# Substitutions in a minibinder against MacB

The target is the macrolide export ATP-binding/permease protein MacB from Bacillota, possibly a single domain of it.

Target sequence: MFQQYYLLPNLNVDKNVKMGADLVGNREYKQIIEAVGLNDKTDKFPSELSGGEQQRVSVARALAKKPKVLFLDEPTGALDEETGRLILDYIFKLHKKLHFTIIMVTHNTNIADMANTVIKMNSGKVVESYSNREQKSAYVIGW

Starting binder sequence: QDYDDEALARFLERILENGDPEIVAMGDVSLEEILQEIAENGSDNEEIRAMAEELLERIEEEESQ

Structure prediction before any mutation:
């Protein structure tokens, strides 16, 4: 449930994401909207979106700010495989280009192969911590 | 420095109170370094700082085993 990620209700999808992009002069934010699968909903307001669609707008807005550290909570949880790999590939390439760090919480164990470091939790405790020498692309990992 | 407090709070709460997530980091700065910065200087929100410190303690506990 994504109620803690409220979008600005008086702004449509395009303007919610653009608001993040404008803080840093990012003129490429529309590519992010397309990557999260919302290109046909740019004129929609948050009240017209499903919870999963609102989550994708929130992810797009965060990416549009070009953060130094990007915290992602289950960013592919509401997405099919094709869209999920496309978004992961986009954010991974962007992280390399802009030199920011991604910290992600996920239950998709295959995403761990894309990461530099992995921490596994069980019942509130860290049960495993390891590093990968190489990071696989979003199109090589399982799903 | 410029952390998204909303995303950070959700991130930390999900890790500390819920289930069995995996935490993955991609980049040059480690999760531990980020958590240390948050705990010391990263947010005016005392709860966020306390959560960062708690997660650091759990990571260090595992490493000591």
């Amino acid at each position: 449930m994504f109620q803690q990620y409220y979008l600005l209700p008086n702004l449509n999808v395009d303007k919610n994401v653009k608001m993040g992009a404008d803080l840093v002069g990012n003129r490429e934010y529309k590519q992010i909207i397309e990557a999260v699968g919302l290109n046909d909903k740019t004129d929609k307001f948050p009240s017209e979106l499903s919870g999963g669609e609102q989550q994708r707008v929130s992810v797009a807005r965060a990416l549009a700010k070009k953060p130094k550290v990007l915290f992602l909570d289950e960013p592919t949880g509401a997405l099919d495989e094709e869209t999920g790999r496309l978004i992961l590939d986009y954010i991974f390439k962007l992280h390399k280009k802009l030199h920011f760090t991604i910290i992600m919480v996920t239950h998709n164990t295959n995403i761990a192969d894309m990461a530099n470091t992995v921490i596994k939790m069980n019942s509130g405790k860290v049960v495993e911590s390891y590093s990968n020498r190489e990071q696989k692309s979003a199109y090589v990992i399982g799903w | 420095q410029d952390y998204d407090d909303e995303a950070l709070a959700r991130f930390l709460e999900r890790i500390l109170e819920n289930g069995d997530p995996e935490i993955v980091a991609m980049g040059d700065v480690s999760l531990e370094e980020i958590l240390q910065e948050i705990a010391e200087n990263g947010s005016d929100n005392e709860e966020i700082r306390a959560m960062a410190e708690e997660l650091l303690e759990r990571i260090e506990e595992e490493e000591s085993q």

Every structure and every judgement of binding here comes from computation, not from experiment.

## Asn3, Phe6 and Ala11

The binder takes asparagine in place of Tyr3, phenylalanine in place of Glu6 and alanine in place of Phe11. Binding is predicted to diminish relative to the parent, the best design so far. Tyr3 lies against target Val69 and Phe71, while Phe11, in the first helix, covers target Phe71, Ile103 and Val105. Their replacements largely vacate this hydrophobic surface, a likely cost, and Phe6 only grazes target Gln3.

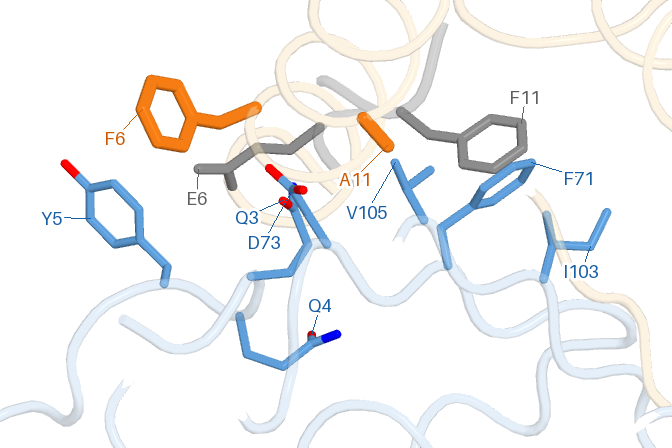
Phe11 to alanine and Glu6 to phenylalanine near target Tyr5, Phe71, Ile103 and Val105, with old side chains gray, new ones orange and target residues blue. In every panel, a dashed line is a polar contact in that particular model; the text goes by what most predictions agree on, which may be fewer bonds.

## Gln24, Thr25, Leu27 and Leu62

Glutamine in place of Val24, threonine in place of Ala25 and leucine in place of both Gly27 and Glu62 bring a large predicted loss. No reliable complex emerges. In the parent, the binder's strand hydrogen-bonds to target backbone on both sides, with Val24 against target Met104, Ala112, Ala115 and Val118. Polar glutamine may suit that pocket poorly, though any of the substitutions could contribute.

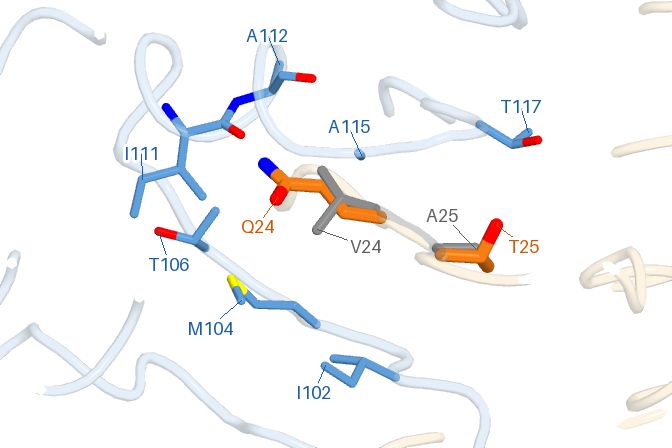
Val24 to glutamine and Ala25 to threonine, with target Met104, Ala112, Ala115 and Thr117.

## Leu10, Thr21, Lys29 and Lys34

With leucine in place of Arg10, threonine in place of Pro21 and lysine in place of both Val29 and Ile34, the variant is expected to be a weaker binder. The salt bridge from Arg10 to target Asp73 disappears. Thr21 keeps its backbone bond to target Met121 but no longer packs against it. In the second helix, Lys34 leaves target Ile103 and brings charge beside target Val69.

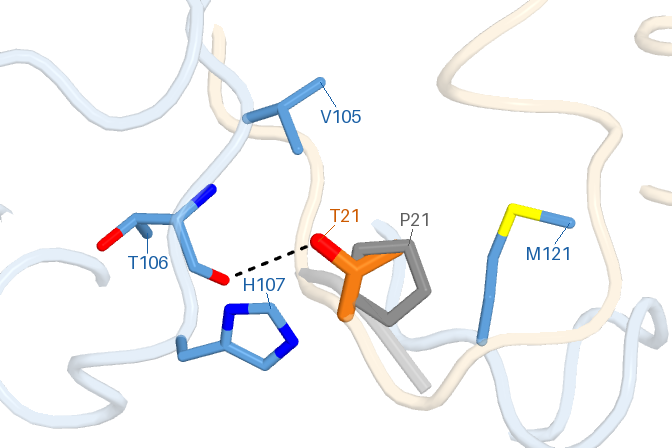
Pro21 to threonine, with target Val105, His107 and Met121.

## Arg6, Val10 and Ala31

Arginine in place of Glu6, valine in place of Arg10 and alanine in place of Leu31 are predicted to be tolerated, with no clear change, so the parent stays. Val10 gives up the bridge to target Asp73, and Ala31 only brushes target Ile103, which Leu31 packs against. Neither interaction appears essential.

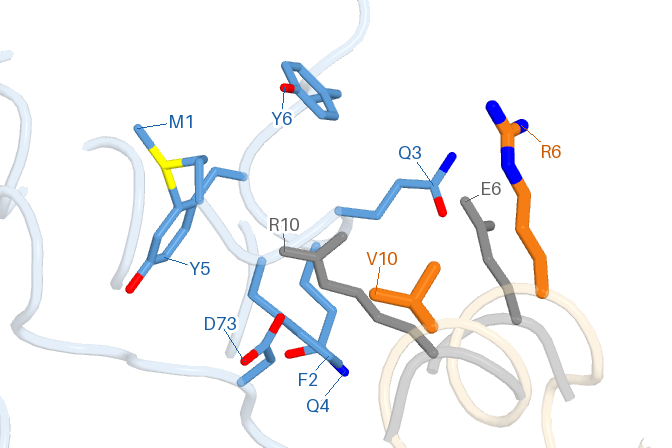
Arg10 to valine and Glu6 to arginine, with target Met1, Gln4, Tyr5 and Asp73.

## Leu10, Leu14 and Val59

This variant has leucine in place of both Arg10 and Arg14, and valine in place of Ile59. The combination is predicted to be damaging. The leucines find packing, on target Phe2 and Val105 respectively, but neither can pair with the charge of target Asp73 as the arginines do. Losing both bridges may matter more than losing one, although Val59 also retreats from target Ile119.

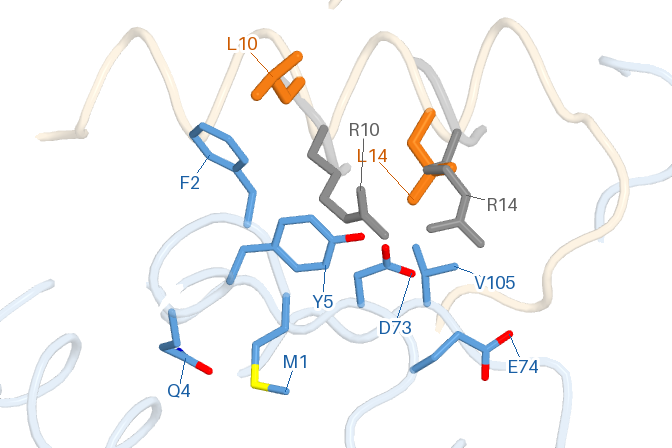
Arg14 and Arg10 to leucine, with target Phe2, Asp73 and Val105.

## Leu26, Trp58 and Leu59

A predicted loss follows from leucine in place of Met26, tryptophan in place of Arg58 and leucine in place of Ile59. At the end of the strand, Leu26 occupies methionine's pocket among target Phe92, His95 and Ile102 but misses target Met114. Trp58 reaches target Met121 while forfeiting a hydrogen bond to target Gly124. Binder Ile15 and Ile23 also lose packing, so the cost may be distributed.

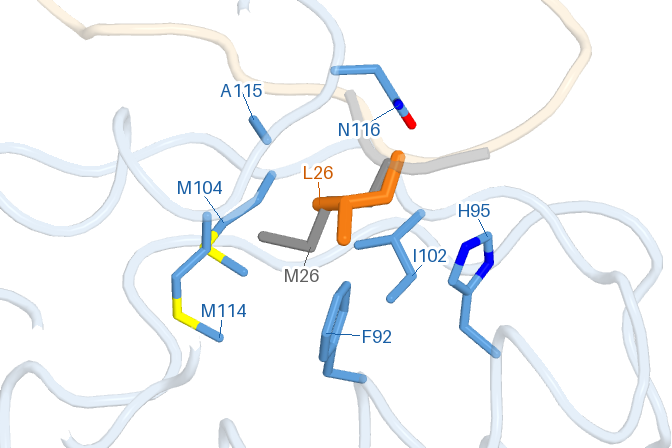
Met26 to leucine, with target Phe92, His95, Ile102 and Met114.

## Phe3, Phe22, Arg57 and Ala62

Phenylalanine in place of both Tyr3 and Glu22, arginine in place of Glu57 and alanine in place of Glu62 are predicted to diminish binding. Phe22 trades a salt bridge with target Lys120 for packing on target Val118. Phe3 loses target Val69, Ala62 loses target Val127, and position 57 remains outside the interface. The ring's added contact seems not to offset these losses.

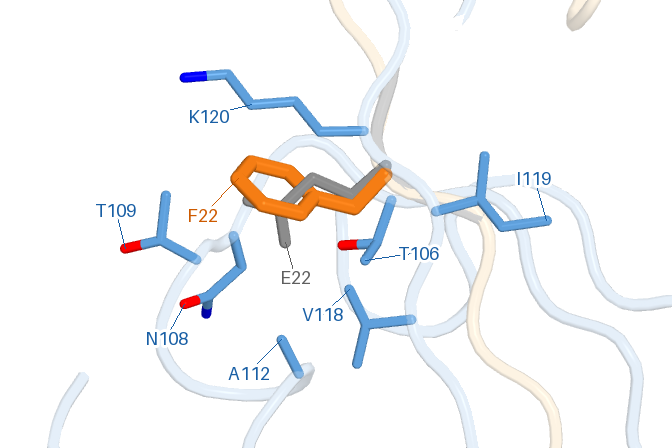
Glu22 to phenylalanine, with target Thr109, Val118 and Lys120.

## Phe3, Ile11, Leu19 and Phe20

Here the binder carries phenylalanine in place of Tyr3, isoleucine in place of Phe11, leucine in place of Gly19 and phenylalanine in place of Asp20. It is expected to be a weaker binder. Ile11 keeps target Phe71 and Val105 but loses Ile103. Residues 19 and 20 abandon their hydrogen bonds to target Ser123 and turn toward target His107, suggesting a disturbed entry into the strand.

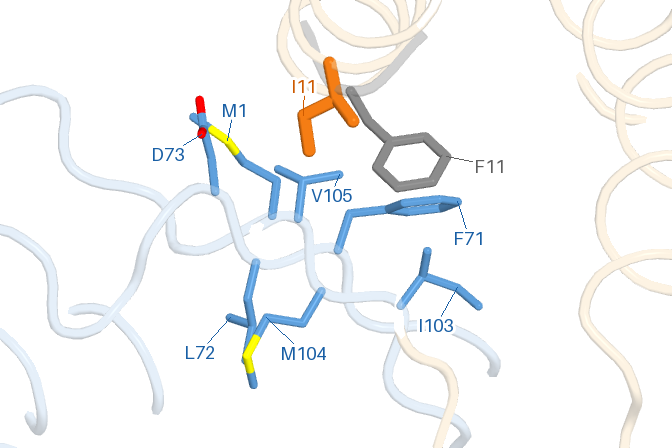
Phe11 to isoleucine, with target Phe71, Asp73, Ile103 and Val105.

## Phe3, Leu6, Ala27 and Arg62

Phenylalanine in place of Tyr3, leucine in place of Glu6, alanine in place of Gly27 and arginine in place of Glu62 are predicted to be severely damaging. The model cannot place the binder with confidence. Gly27, whose backbone bonds to target Asn116, has now been replaced in both variants that lose the complex. Its loop may need glycine's conformational freedom, but Glu62 also changes in both.

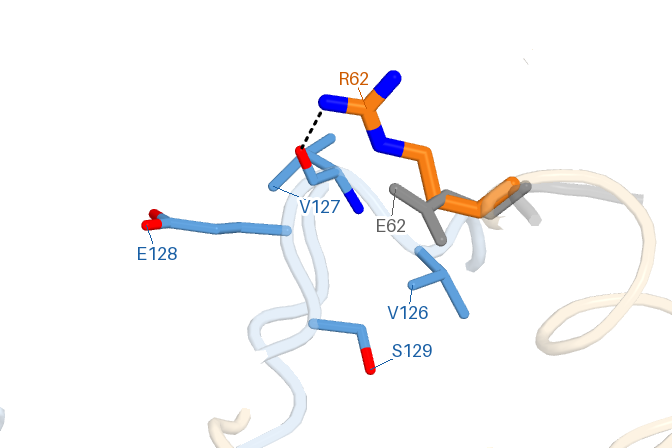
Glu62 to arginine, with target Val126, Val127 and Glu128.

## Val23, Leu24 and Ile58

Valine in place of Ile23, leucine in place of Val24 and isoleucine in place of Arg58 yield a predicted gain, and this variant becomes the parent. Leu24 extends to target Thr106 and Ile111, giving up Ala115, and plausibly fills the pocket better. Val23 sheds side-chain packing but keeps its backbone bond to target Ile119. In the third helix, Ile58 exchanges a hydrogen bond for packing on target Lys125.

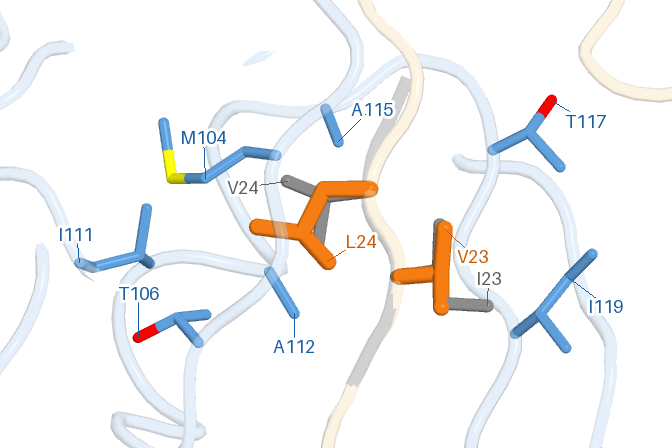
Val24 to leucine and Ile23 to valine, with target Met104, Thr106, Ile111 and Ile119.

## Ala8, Glu20 and Phe26

With alanine in place of Leu8, glutamate in place of Asp20 and phenylalanine in place of Met26, binding is predicted to diminish. Ala8 still meets target Phe71, Glu20 settles against target Asn122, and Phe26 adds target Phe92, His95 and Met104. Binder Phe11 does lose target Leu72 and Met104, but the contacts offer no clear explanation.

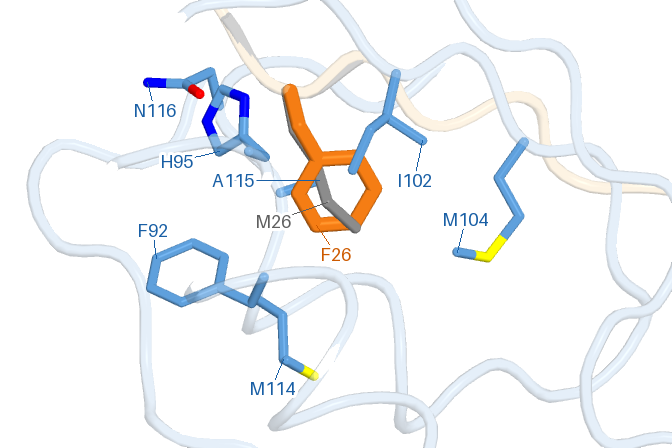
Met26 to phenylalanine, with target Phe92, His95, Met104 and Met114.

## Phe14, Pro22, Ser24 and Lys25

Phenylalanine in place of Arg14, proline in place of Glu22, serine in place of Leu24 and lysine in place of Ala25 produce a large predicted loss. No credible binding arrangement remains. Proline lacks the amide hydrogen used in strand pairing, and Glu22 pairs with target Thr106. Serine would leave Leu24's pocket underfilled, and phenylalanine cannot replace Arg14's bridges to target Asp73 and Glu74. Any of these could contribute.

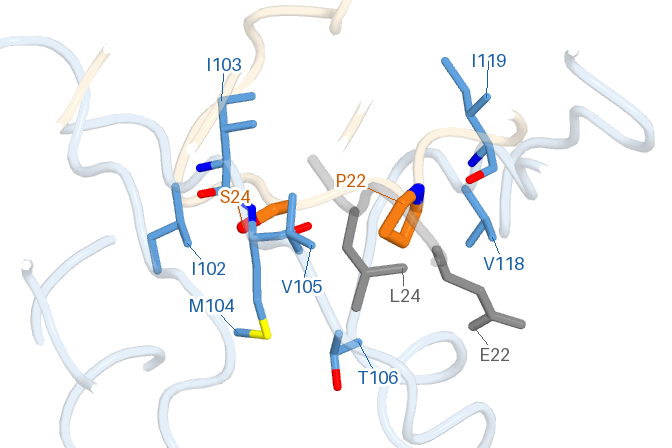
Leu24 to serine and Glu22 to proline, laid onto the parent's pose beside target Met104, Thr106 and Val118.

## Met4, Met21, Ser26 and Glu34

The substitutions are methionine in place of both Asp4 and Pro21, serine in place of Met26 and glutamate in place of Ile34. Together they are predicted to be damaging. Ser26 hydrogen-bonds to target Asn116 but no longer packs on target Ile102, Met114 and Ala115. Glu34 sets a charge against hydrophobic target Val69, Phe71 and Ile103. These changes probably outweigh Met21's new packing on target Val105 and His107.

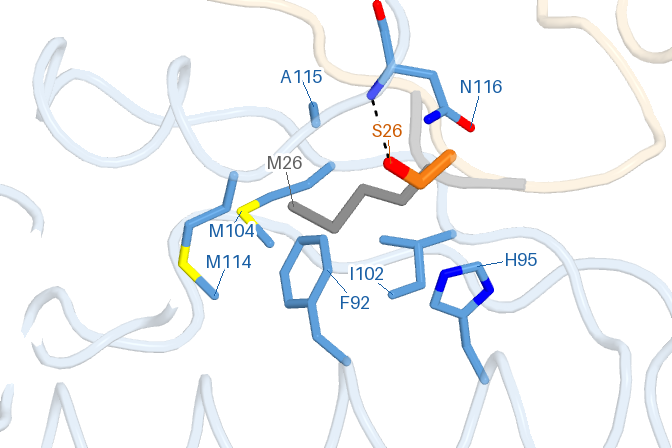
Met26 to serine, with target Ile102, Met114, Ala115 and Asn116.

## Asp3, Ile24, Gln29 and His31

Aspartate in place of Tyr3, isoleucine in place of Leu24, glutamine in place of Val29 and histidine in place of Leu31 leave predicted binding about the same, and the parent is kept. Tyr3 has no persistent contact to lose in this parent. Ile24 keeps the pocket hydrophobically filled, Gln29 rests on target Thr101, and His31 trades packing on target Ile103 for contacts including a hydrogen bond to target Thr117.

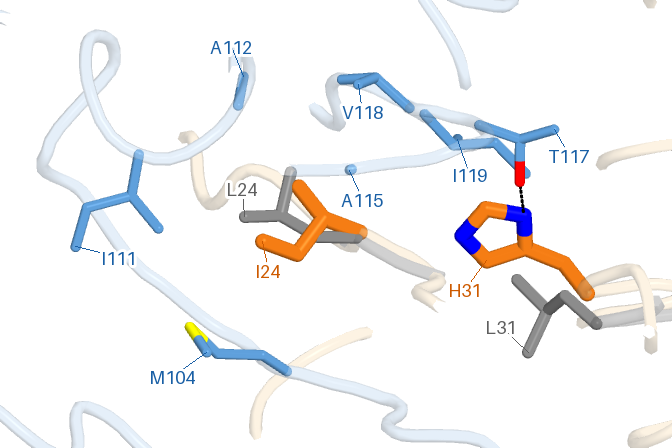
Leu24 to isoleucine and Leu31 to histidine, with target Met104, Ile111, Thr117 and Ile119.

## Val11, Glu20, Leu25 and Met29

Valine in place of Phe11, glutamate in place of Asp20, leucine in place of Ala25 and methionine in place of Val29 are predicted to boost binding. All are carried forward. Leu25 adds packing on target Ile103 and Thr117 to its backbone bonds, Met29 reaches target Val69 and Thr101, and Glu20 meets target Asn122. Val11 covers less than phenylalanine, but Leu25 may compensate at target Ile103, which the earlier variants with Ala11 or Ile11 could not do from that position.

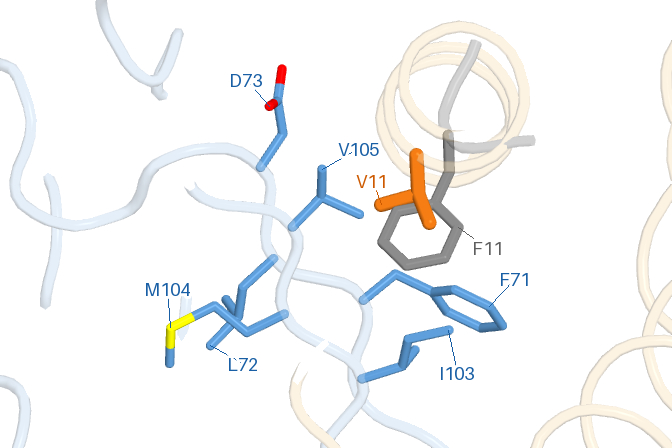
Phe11 to valine, with target Phe71, Ile103 and Val105.

## Ala8, Ile21, Trp22 and Phe26

Alanine in place of Leu8, isoleucine in place of Pro21, tryptophan in place of Glu22 and phenylalanine in place of Met26 are predicted to be advantageous, giving a new parent. Ile21 reaches target His107, and Phe26 adds target Met104. Trp22 spreads over target Val118 and Lys120, where Glu22 had already lost its salt bridge. Ala8 and Phe26 earlier accompanied a predicted loss, so their value may depend on their neighbours, or the gain may arise at positions 21 and 22.

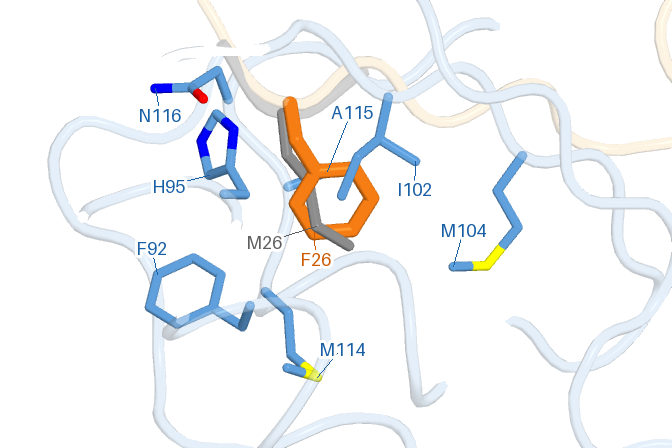
Met26 to phenylalanine, with target Phe92, His95, Ile102 and Met104.

## Gln16, Tyr22, His24 and Phe29

A variant with glutamine in place of Leu16, tyrosine in place of Trp22, histidine in place of Leu24 and phenylalanine in place of Met29 is expected to be a weaker binder. His24 gains a hydrogen bond to the backbone of target Met104 but loses packing there, again suggesting a pocket that prefers nonpolar groups. Tyr22 loses target Val118, Phe29 loses target Lys68 and Val69, and position 16 stays peripheral.

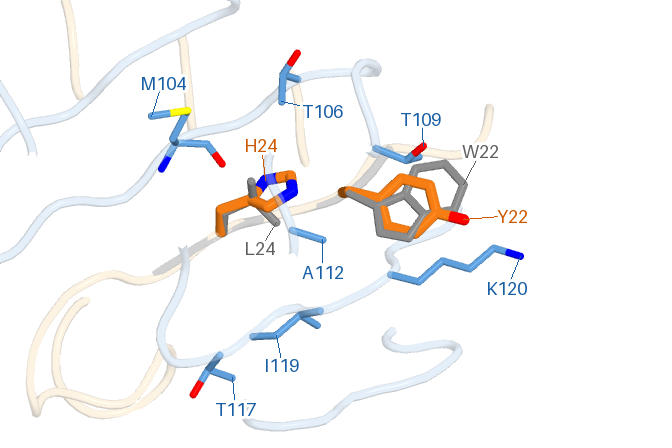
Leu24 to histidine and Trp22 to tyrosine, with target Met104, Thr106, Thr109 and Lys120.

## Lys14, Asp17 and Tyr22

Lysine in place of Arg14, aspartate in place of Glu17 and tyrosine in place of Trp22 are predicted to be tolerated, without displacing the parent. Lys14 preserves the bridge to target Asp73, though not the bonds to target Glu74 and His107, and Asp17 loses only a glancing contact. Tyr22 here matches tryptophan's contacts, suggesting that the preceding loss arose mainly elsewhere.

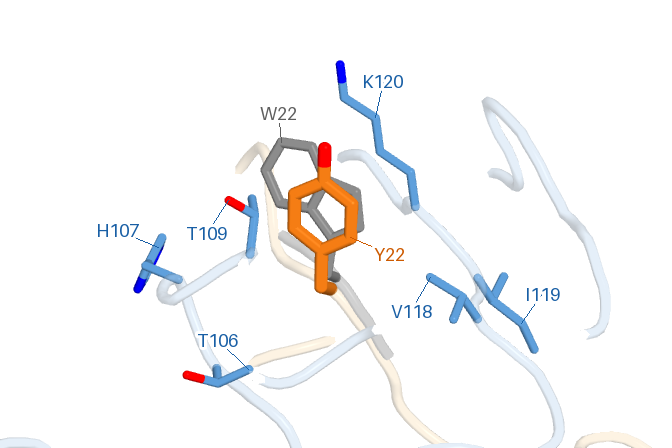
Trp22 to tyrosine, with target Thr109, Val118 and Lys120.

## What the target wants from a binder

The best design is the variant that introduces Ala8, Ile21, Trp22 and Phe26. It also inherits Val11, Glu20, Val23, Leu24, Leu25, Met29 and Ile58. Its modelled interface is confident, and it is expected to be a far stronger binder than the starting design.

Final binder sequence: QDYDDEAAARVLERILENGEIWVLLFGDMSLEEILQEIAENGSDNEEIRAMAEELLEIIEEEESQ

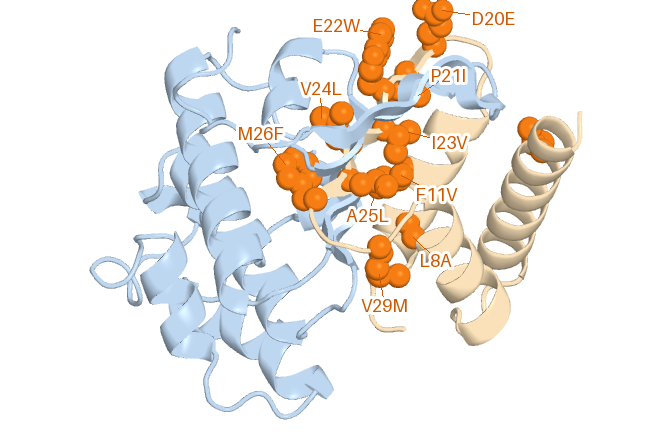
The whole final complex, with the target pale blue, the binder pale orange and side chains that differ from the start as orange spheres.

The predictions favor a binder strand, residues 21 to 26, whose backbone pairs with target Ile102 to Thr106 on one side and Asn116 to Met121 on the other. Because the substitutions come in groups, individual preferences remain inferences. Position 24 suits leucine or isoleucine, and position 26 methionine or, in the right setting, phenylalanine. The best design also has aliphatic residues at 21, 23 and 25, an aromatic ring at 22 and methionine at 29.

From the binder's helices, the predictions favor hydrophobic cover of target Phe71, Ile103 and Val105, notably by positions 11 and 34, and a positive charge at 14 facing target Asp73. Positions 10 and 31 are more permissive. They disfavor polar residues at 24, serine at 26, charge at 34, proline at 22 and, tentatively, any replacement of Gly27.